The target is a cupredoxin from the fungal order Pleosporales, and the binder is a nanobody; both are numbered straight along the chain shown.

Target sequence: MFSSTLVALAALPLAFAQYYPQANATSTYAPSASGTAAPAVQTVTVGLGGLIFTPDTIHAKAGEKIAFEFYPKNHSVVQADFDNPCNPSDNAIFSGFFPTTAPGPNEKTFEITVKDDKPIWLYCAALLPSPHCAQGMVAVINPP

Starting nanobody: EVQLVESGGGLVQAGGSLRLSCVASGIIDDDDTMAWYRQPPGNERDWVATISDSETDYADSVKGRFTVSRDNAKNTLYLQMNSLEPEDTATYYCWDNDDLIWGQGTLVTVSS

Structure prediction before any mutation:
């Protein structure tokens, strides 16, 4: 008769080093007397297995975080307007570029905090070997 | 902070050549990715050519006719356009992909 319940502790990654292309690096520990929910963090891979965000459709509530992990060769996260794809919006989210050697992921990540339930249209602005956005390297947070 | 100024546009006969220049007002890192785009009258802006370090790439419609290059000493990006066709008529824009900055544009008109 085997009845063992193991308590698995999931440790969140430590805060990453500050650098210009990072939106923020946060510890989400919530010191409460009883268990507390850290803000949800979703991971999106950028360039794993091709010119693609995975997932390319993201659902997130206000206060939730999205962490982008970058894969070879060189990718970015940039916000566009719906009616002007592959061009940055005014005051766009912009990660900078993450050149990444195989196999990845890059040691650096890019993180955003979702502020509301409105759609956020994203693309990769890399232009080599050909424009990634024109090849369909796009994503959306909270599609309408 | 970086400003991009294109020049060299004008009217040219089909089969002719032009060289466009794009001068950056600030210092551009040699690793910066720069590009040329064009916007034909009444159409969307189309990618033409990219240069980053020593790597280049071209839209299929211009391969073999256009050459992108840069002169780091002058902070200048070039587009050599040969064997021009009326379909090449457009406003040509310099693009700094690392800073997401457009130039002002220079008009190229290719007459038949």

Every structure and every effect on binding described here is computed, and none has been measured.

## Step 1: Ser52, Asp98 and Asp99

The first step makes three changes to the starting nanobody: valine in place of Ser52 in the second CDR loop (CDR2), and threonine in place of Asp98 and arginine in place of Asp99, both in CDR3. The triple variant is a better predicted binder than the start, so it becomes the parent.

Ser52 only grazes the target's Leu128, whereas Val52 rests firmly against it, as one might expect of a nonpolar side chain meeting another. Position 98 lies near the target's Phe94 and Phe97, and its contact is slight with either residue. Position 99 has no lasting contact before or after. Two acidic residues also disappear from CDR3, which may suit a largely nonpolar surface, but the three changes come together and the gain can't be assigned to any one of them.

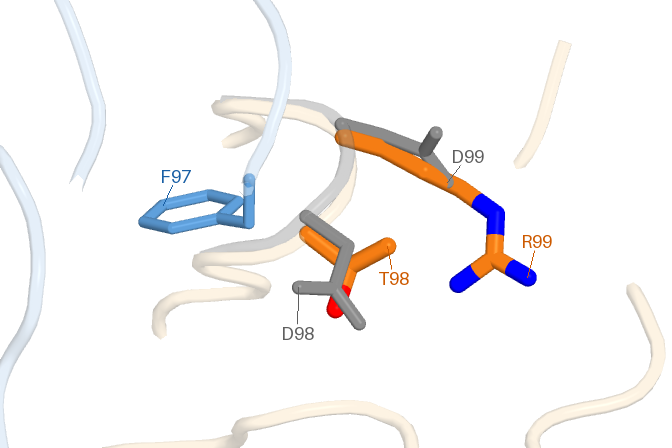
Close-up of threonine in place of Asp98 and arginine in place of Asp99, with the old side chains in gray, the new ones in orange and the target's Phe97 in blue. In every panel, a dashed line is a polar contact in that particular model; the description keeps to bonds found in a majority of the models.

## Step 2: Ala35, Thr50 and Asn97

Here serine replaces Ala35 in CDR1, lysine replaces Thr50 in CDR2, and glutamate replaces Asn97 in CDR3. Computed binding goes down by a large margin, and the parent stays as it was.

In the parent, Ala35 lightly touches the target's Leu127, and Thr50 sits against Leu127 and Leu128. Asn97 does more: it packs against the target's Phe97 and Leu127, and its side chain hydrogen-bonds to the backbone of Ala125. With the three changes, the model no longer settles on a trustworthy placement of the nanobody, so there are no new contacts to read. A likely reason is that two charged side chains now face a mostly nonpolar patch, though the step can't say which change does the most harm.

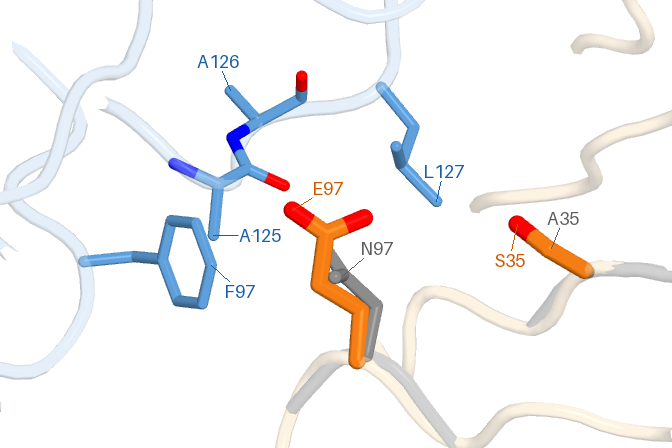
Close-up of glutamate in place of Asn97 and serine in place of Ala35, with the variant laid onto the earlier design's pose and the target's Phe97, Ala125, Ala126 and Leu127 drawn.

## Step 3: Asp57

A single change, glycine in place of Asp57 in CDR2, is tried next. It comes out far ahead in the prediction, and the glycine variant becomes the parent.

The contacts alone would not suggest this. Asp57 packs against the target's Pro129 and hydrogen-bonds to Ser130, while Gly57 has only faint contact with Leu128 and Pro129. Elsewhere, the binder's Thr33 loses its packing on Leu127. The interface gives up contacts and still scores as stronger, which the contact list does not explain. One possible reason is that a negative charge is a poor fit beside leucine and proline, and glycine removes it.

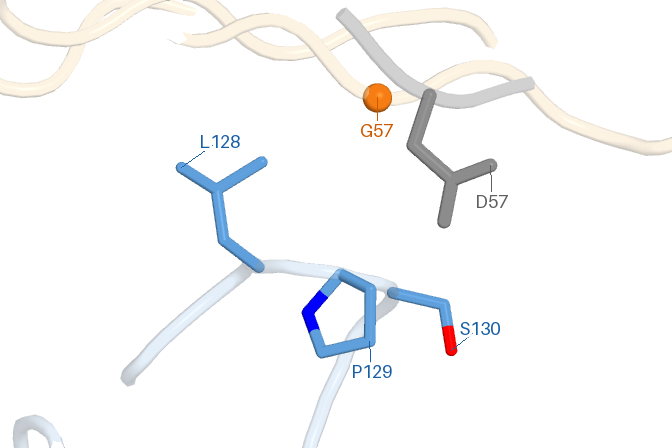
Close-up of glycine in place of Asp57, with the target's Leu128, Pro129 and Ser130 drawn.

## Step 4: Thr56, Gly57 and Thr98

This step puts phenylalanine in place of Thr56 and leucine in place of Gly57, neighbors in CDR2, and asparagine in place of Thr98 in CDR3. The result is a much poorer predicted binder, and the parent is kept.

All three parent residues touch the target only lightly: Thr56 at Leu128, Gly57 at Leu128 and Pro129, and Thr98 at Phe94 and Phe97. In the variant, no dependable arrangement of the two proteins emerges. Two bulky side chains in place of small ones may crowd this part of CDR2, even though they are nonpolar like the target surface. The part played by Asn98 remains open.

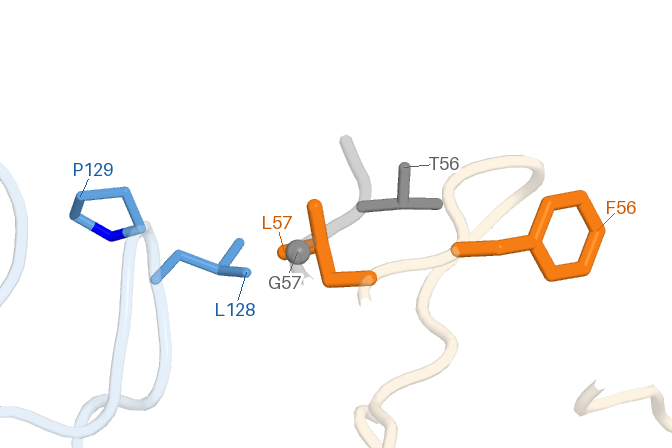
Close-up of leucine in place of Gly57 and phenylalanine in place of Thr56, with the target's Leu128 and Pro129 drawn.

## Step 5: Glu55

Tyrosine in place of Glu55, in CDR2, is the only change here. It is expected to reduce affinity sharply, and the parent carries on unchanged.

Glu55 has slight contact with the target's Leu128, and so does Tyr55. The contacts therefore don't account for so large a loss. What does change is the side chain itself, from a charged one to a bulky aromatic one, and the aromatic ring gains no firmer hold on Leu128 in return.

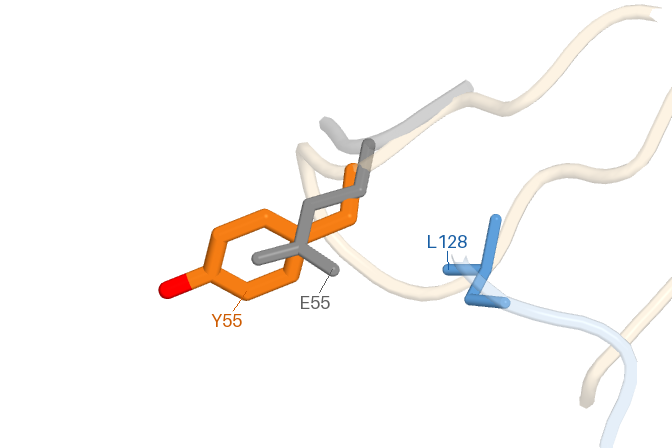
Close-up of tyrosine in place of Glu55, with the target's Leu128 drawn.

## Step 6: Asp29

Isoleucine in place of Asp29, in CDR1, leaves predicted affinity about where it was. The parent is retained.

Neither Asp29 nor Ile29 keeps any lasting contact with the target, which fits the flat result. One difference appears elsewhere: the binder's Thr50 no longer hydrogen-bonds to the backbone of the target's Leu127. Losing that bond has no clear cost in this prediction.

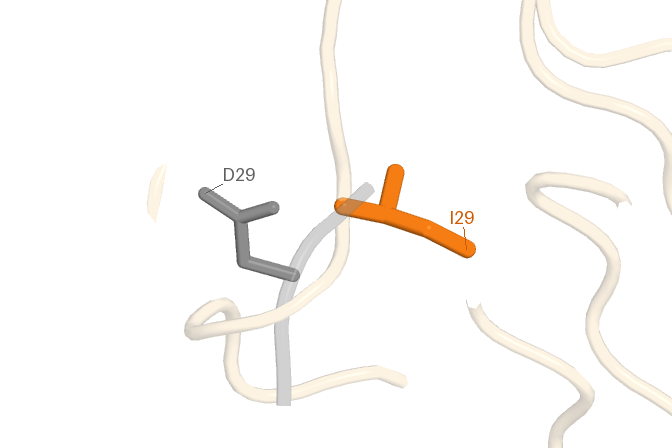
Close-up of isoleucine in place of Asp29, where no target residue is close enough to be drawn.

## Step 7: Glu55, Thr98 and Leu100

Tyrosine again replaces Glu55, this time together with aspartate in place of Thr98 and serine in place of Leu100, both in CDR3. A large predicted loss follows, and the parent remains in place.

Leu100 is the most engaged of the three in the parent, packing against the target's Pro88 and Phe94. Glu55 and Thr98 make only light contacts, with Leu128 and with Phe94 and Phe97 respectively. The variant yields no pose worth trusting. Tyr55 is already costly alone, so it probably contributes here. Swapping a nonpolar leucine for a small polar serine beside proline and phenylalanine may add to the damage, but this step doesn't separate the effects.

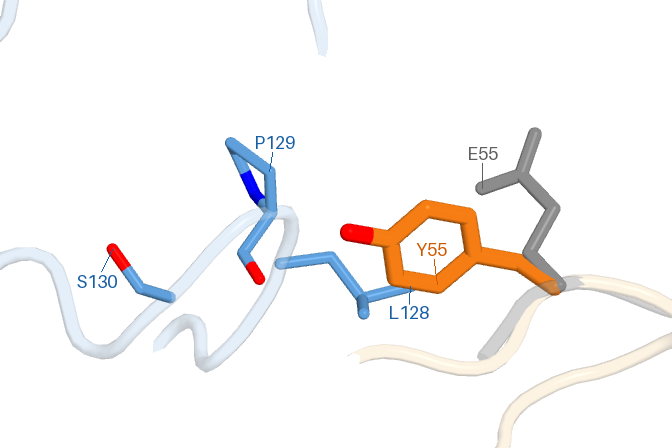
Close-up of tyrosine in place of Glu55, with the variant laid onto the earlier design's pose and the target's Leu128, Pro129 and Ser130 drawn.

## Step 8: Thr50, Thr56 and Asn97

Leucine takes the place of Thr50, methionine that of Thr56, and phenylalanine that of Asn97. This variant comes out far behind in the prediction, so the parent does not change.

Thr50 packs on the target's Leu127 and Leu128 and hydrogen-bonds to the backbone of Leu127. Thr56 brushes Leu128. Asn97 packs on Leu127 and hydrogen-bonds to the backbone of Ala125. All three replacements are nonpolar, like much of the target surface, yet the model finds no reliable way to dock the variant. Leucine and phenylalanine side chains can't form the hydrogen bonds that Thr50 and Asn97 make, which is a plausible part of the loss.

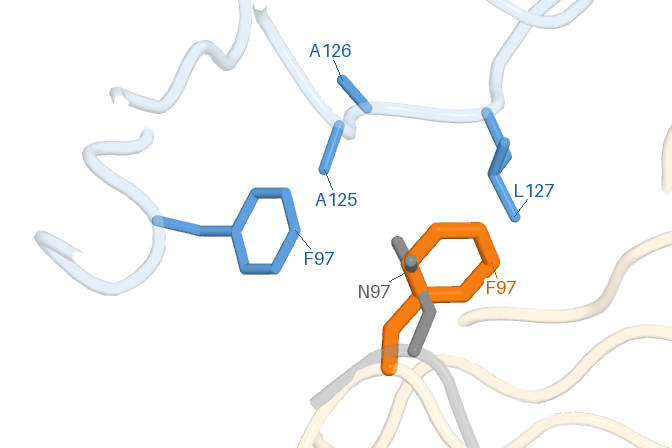
Close-up of phenylalanine in place of Asn97, with the variant laid onto the earlier design's pose and the target's Phe97, Ala125, Ala126 and Leu127 drawn.

## Step 9: Thr50 and Leu100

Arginine in place of Thr50 is paired with phenylalanine in place of Leu100. Together they give a much poorer predicted binder, and the parent holds.

Thr50 has the contacts with Leu127 and Leu128 described above, and Leu100 packs on the target's Pro88 and Phe94. Neither set can be traced in the variant, whose placement is too uncertain. A long, charged arginine next to two leucines is an unpromising exchange. Phe100 keeps the nonpolar character of leucine but is larger, and its own effect can't be isolated.

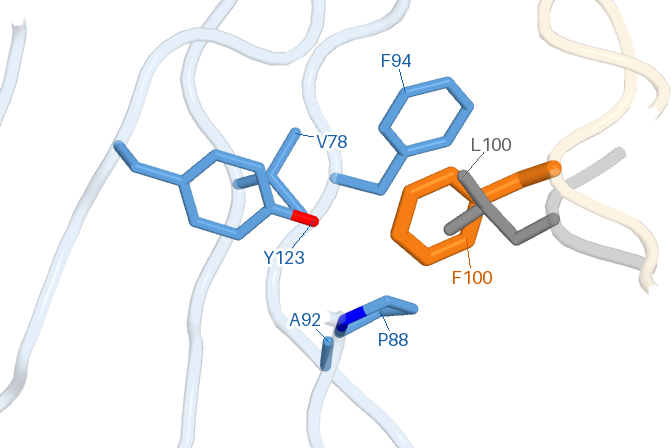
Close-up of phenylalanine in place of Leu100, with the target's Val78, Pro88, Ala92, Phe94 and Tyr123 drawn.

## Step 10: Glu55, Thr56 and Leu100

Three changes are made: arginine in place of Glu55, serine in place of Thr56 and tyrosine in place of Leu100. Computed binding drops steeply, leaving the parent as before.

Glu55 and Thr56 each touch the target's Leu128 lightly, while Leu100 packs on Pro88 and Phe94. Once more the predicted complex is too unsure to give contacts for the variant. Arg55 reverses the charge at its position, and Tyr100 brings a larger, more polar side chain to a nonpolar site. Either could matter; Ser56 is the mildest of the three changes chemically.

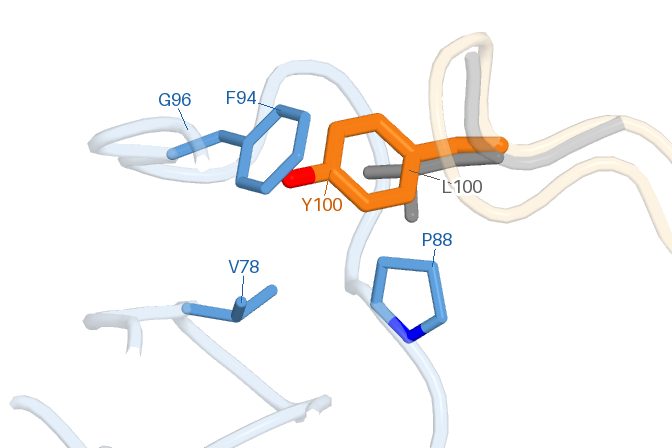
Close-up of tyrosine in place of Leu100, with the variant laid onto the earlier design's pose and the target's Val78, Pro88, Phe94 and Gly96 drawn.

## Step 11: Thr56

Lysine in place of Thr56, made alone, neither helps nor hurts to any clear degree in the prediction. The parent stays.

Lys56 touches the target's Leu128 as lightly as Thr56 does. The binder's Asn97 also picks up packing on the target's Phe97, without a clear gain in computed binding. A position with so little contact may simply tolerate a longer, charged side chain.

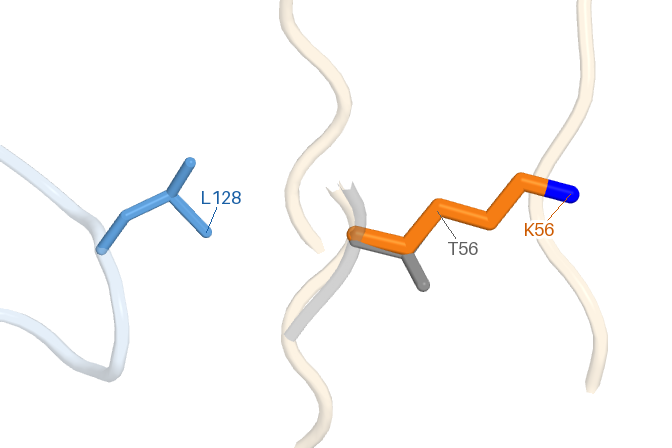
Close-up of lysine in place of Thr56, with the target's Leu128 drawn.

## Step 12: Asn97

Aspartate in place of Asn97 is a single change between side chains of nearly the same size. Even so, it is expected to cut affinity heavily, and the parent is kept.

Asn97 packs on the target's Leu127 and hydrogen-bonds to the backbone of Ala125. With Asp97, the model loses its confident placement altogether. Since size hardly differs, the likely problem is the exchange of a neutral amide for a negative charge. No other change shares the blame here.

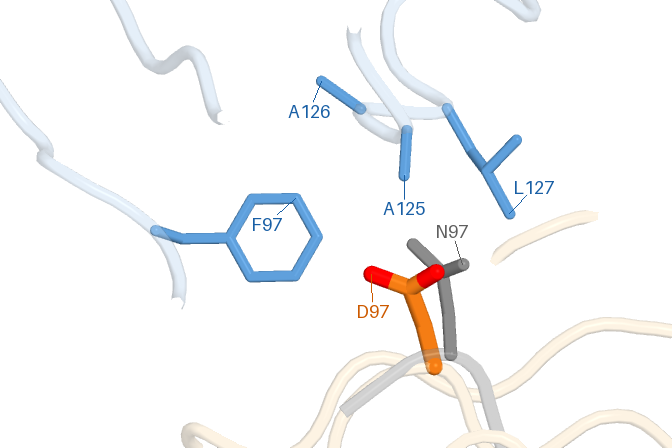
Close-up of aspartate in place of Asn97, with the variant laid onto the earlier design's pose and the target's Phe97, Ala125, Ala126 and Leu127 drawn.

## Step 13: Val52 and Thr56

Aspartate replaces Val52 and isoleucine replaces Thr56, both in CDR2. The pair is level with the parent in predicted affinity, and the parent is not replaced.

Both Val52 and Asp52 pack on the target's Leu128, and both Thr56 and Ile56 touch it lightly. Glu55 now packs on Leu128 as well. With the direct contacts so well preserved, an even result is reasonable, although opposing effects of the two changes could also cancel.

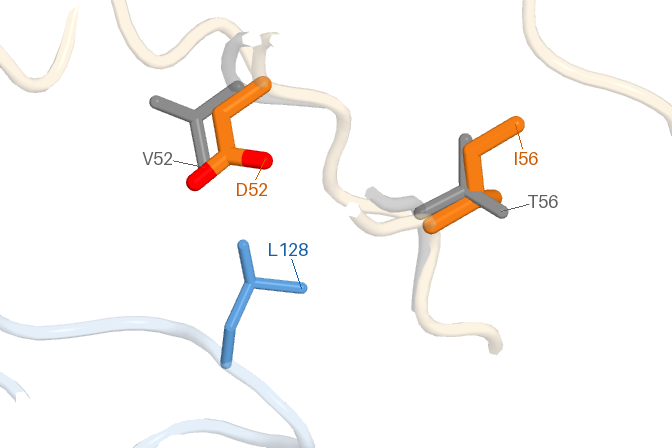
Close-up of aspartate in place of Val52 and isoleucine in place of Thr56, with the target's Leu128 drawn.

## Step 14: Asp29 and Val52

Isoleucine in place of Asp29 returns, now with serine in place of Val52, which restores the starting residue there. The pair gives a predicted gain, and this variant becomes the parent.

Ile29 still has no lasting contact with the target, and Ser52 touches Leu128 more lightly than Val52 does. The nanobody also shifts its position on the target. Glu55 gains packing on Leu128, while Thr50 loses its hydrogen bond to the backbone of Leu127. Ile29 alone makes no clear difference in step 6, so the gain may come from Ser52 or from the combination. The contacts don't decide between them.

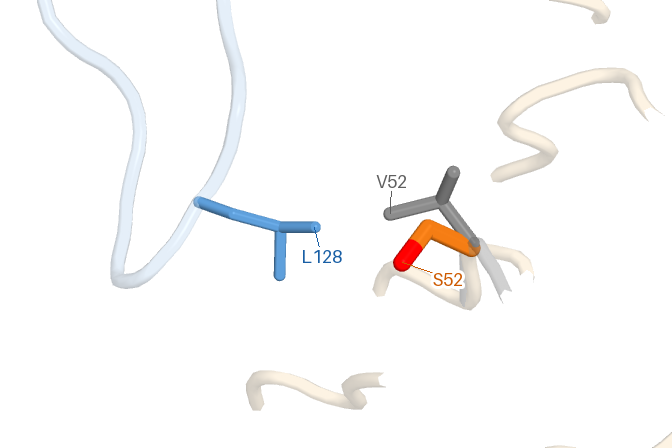
Close-up of serine in place of Val52, with the old binder laid onto the new pose and the target's Leu128 drawn.

## Step 15: Ala35, Asn97 and Ile101

Serine replaces Ala35, tyrosine replaces Asn97, and serine replaces Ile101 near the end of CDR3. The variant is a far poorer predicted binder, and the parent stands.

Ala35 lightly touches the target's Leu127, and Ile101 lightly touches Ala17. Asn97 holds the stronger contacts, with Leu127 and the backbone of Ala125. No credible pose survives the three changes. The larger, aromatic Tyr97 may be a poor substitute for asparagine, but the two serines could also contribute.

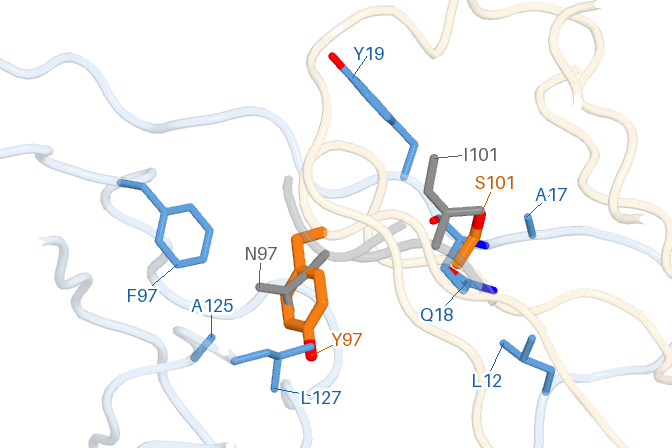
Close-up of tyrosine in place of Asn97 and serine in place of Ile101, with the variant laid onto the earlier design's pose and the target's Leu12, Ala17, Gln18, Tyr19, Phe97, Ala125 and Leu127 drawn.

## The final design

The best design is the parent from step 14, a far better predicted binder than the start. It differs by Ile29, Gly57, Thr98 and Arg99, with Ser52 back in place.

Final nanobody: EVQLVESGGGLVQAGGSLRLSCVASGIIIDDDTMAWYRQPPGNERDWVATISDSETGYADSVKGRFTVSRDNAKNTLYLQMNSLEPEDTATYYCWDNTRLIWGQGTLVTVSS

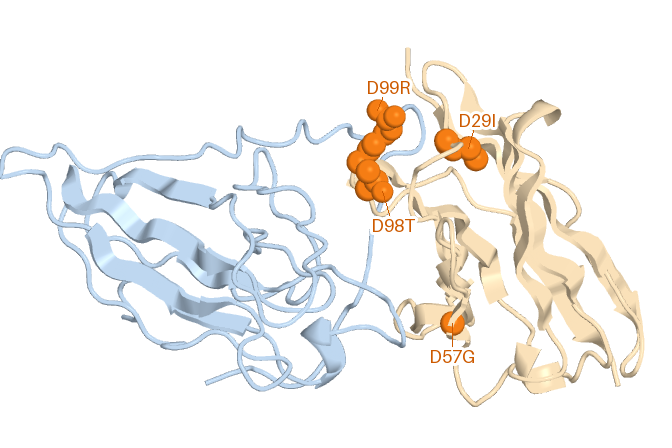
The whole final complex, with the target in pale blue, the binder in pale orange and the side chains that differ from the start as orange spheres.

## What this target wants from a binder

The target offers mostly nonpolar loops, and the predictions favor a binder that meets them with well-fitted side chains and few misplaced charges. Asn97 is the clearest requirement: its neutral side chain bonds to the backbone of the target's Ala125 and packs on Leu127. Aspartate fails there alone, and glutamate, phenylalanine and tyrosine fail in combinations.

Leu100 fills a nonpolar site formed by the target's Tyr20, Pro88 and Phe94, with the binder's Trp95 also on Pro88. Serine, phenylalanine and tyrosine at position 100 all appear in failed variants, but never alone. Thr50, against Leu127 and Leu128, is similar: lysine, arginine and leucine fail only in company, so keeping threonine is prudent rather than proven.

In the rest of CDR2, the predictions favor glycine over aspartate at position 57 and glutamate over tyrosine at 55. Position 56 tolerates lysine, and isoleucine in a pair; position 52 is permissive, with its best residue unsettled. Framework residues widen the interface, with Trp47 on Ser130 and Pro131, Arg45 on Ala8 and Ala10, and Trp102 on Leu12. None of these is varied, so their contacts suggest keeping them but don't show what they are worth.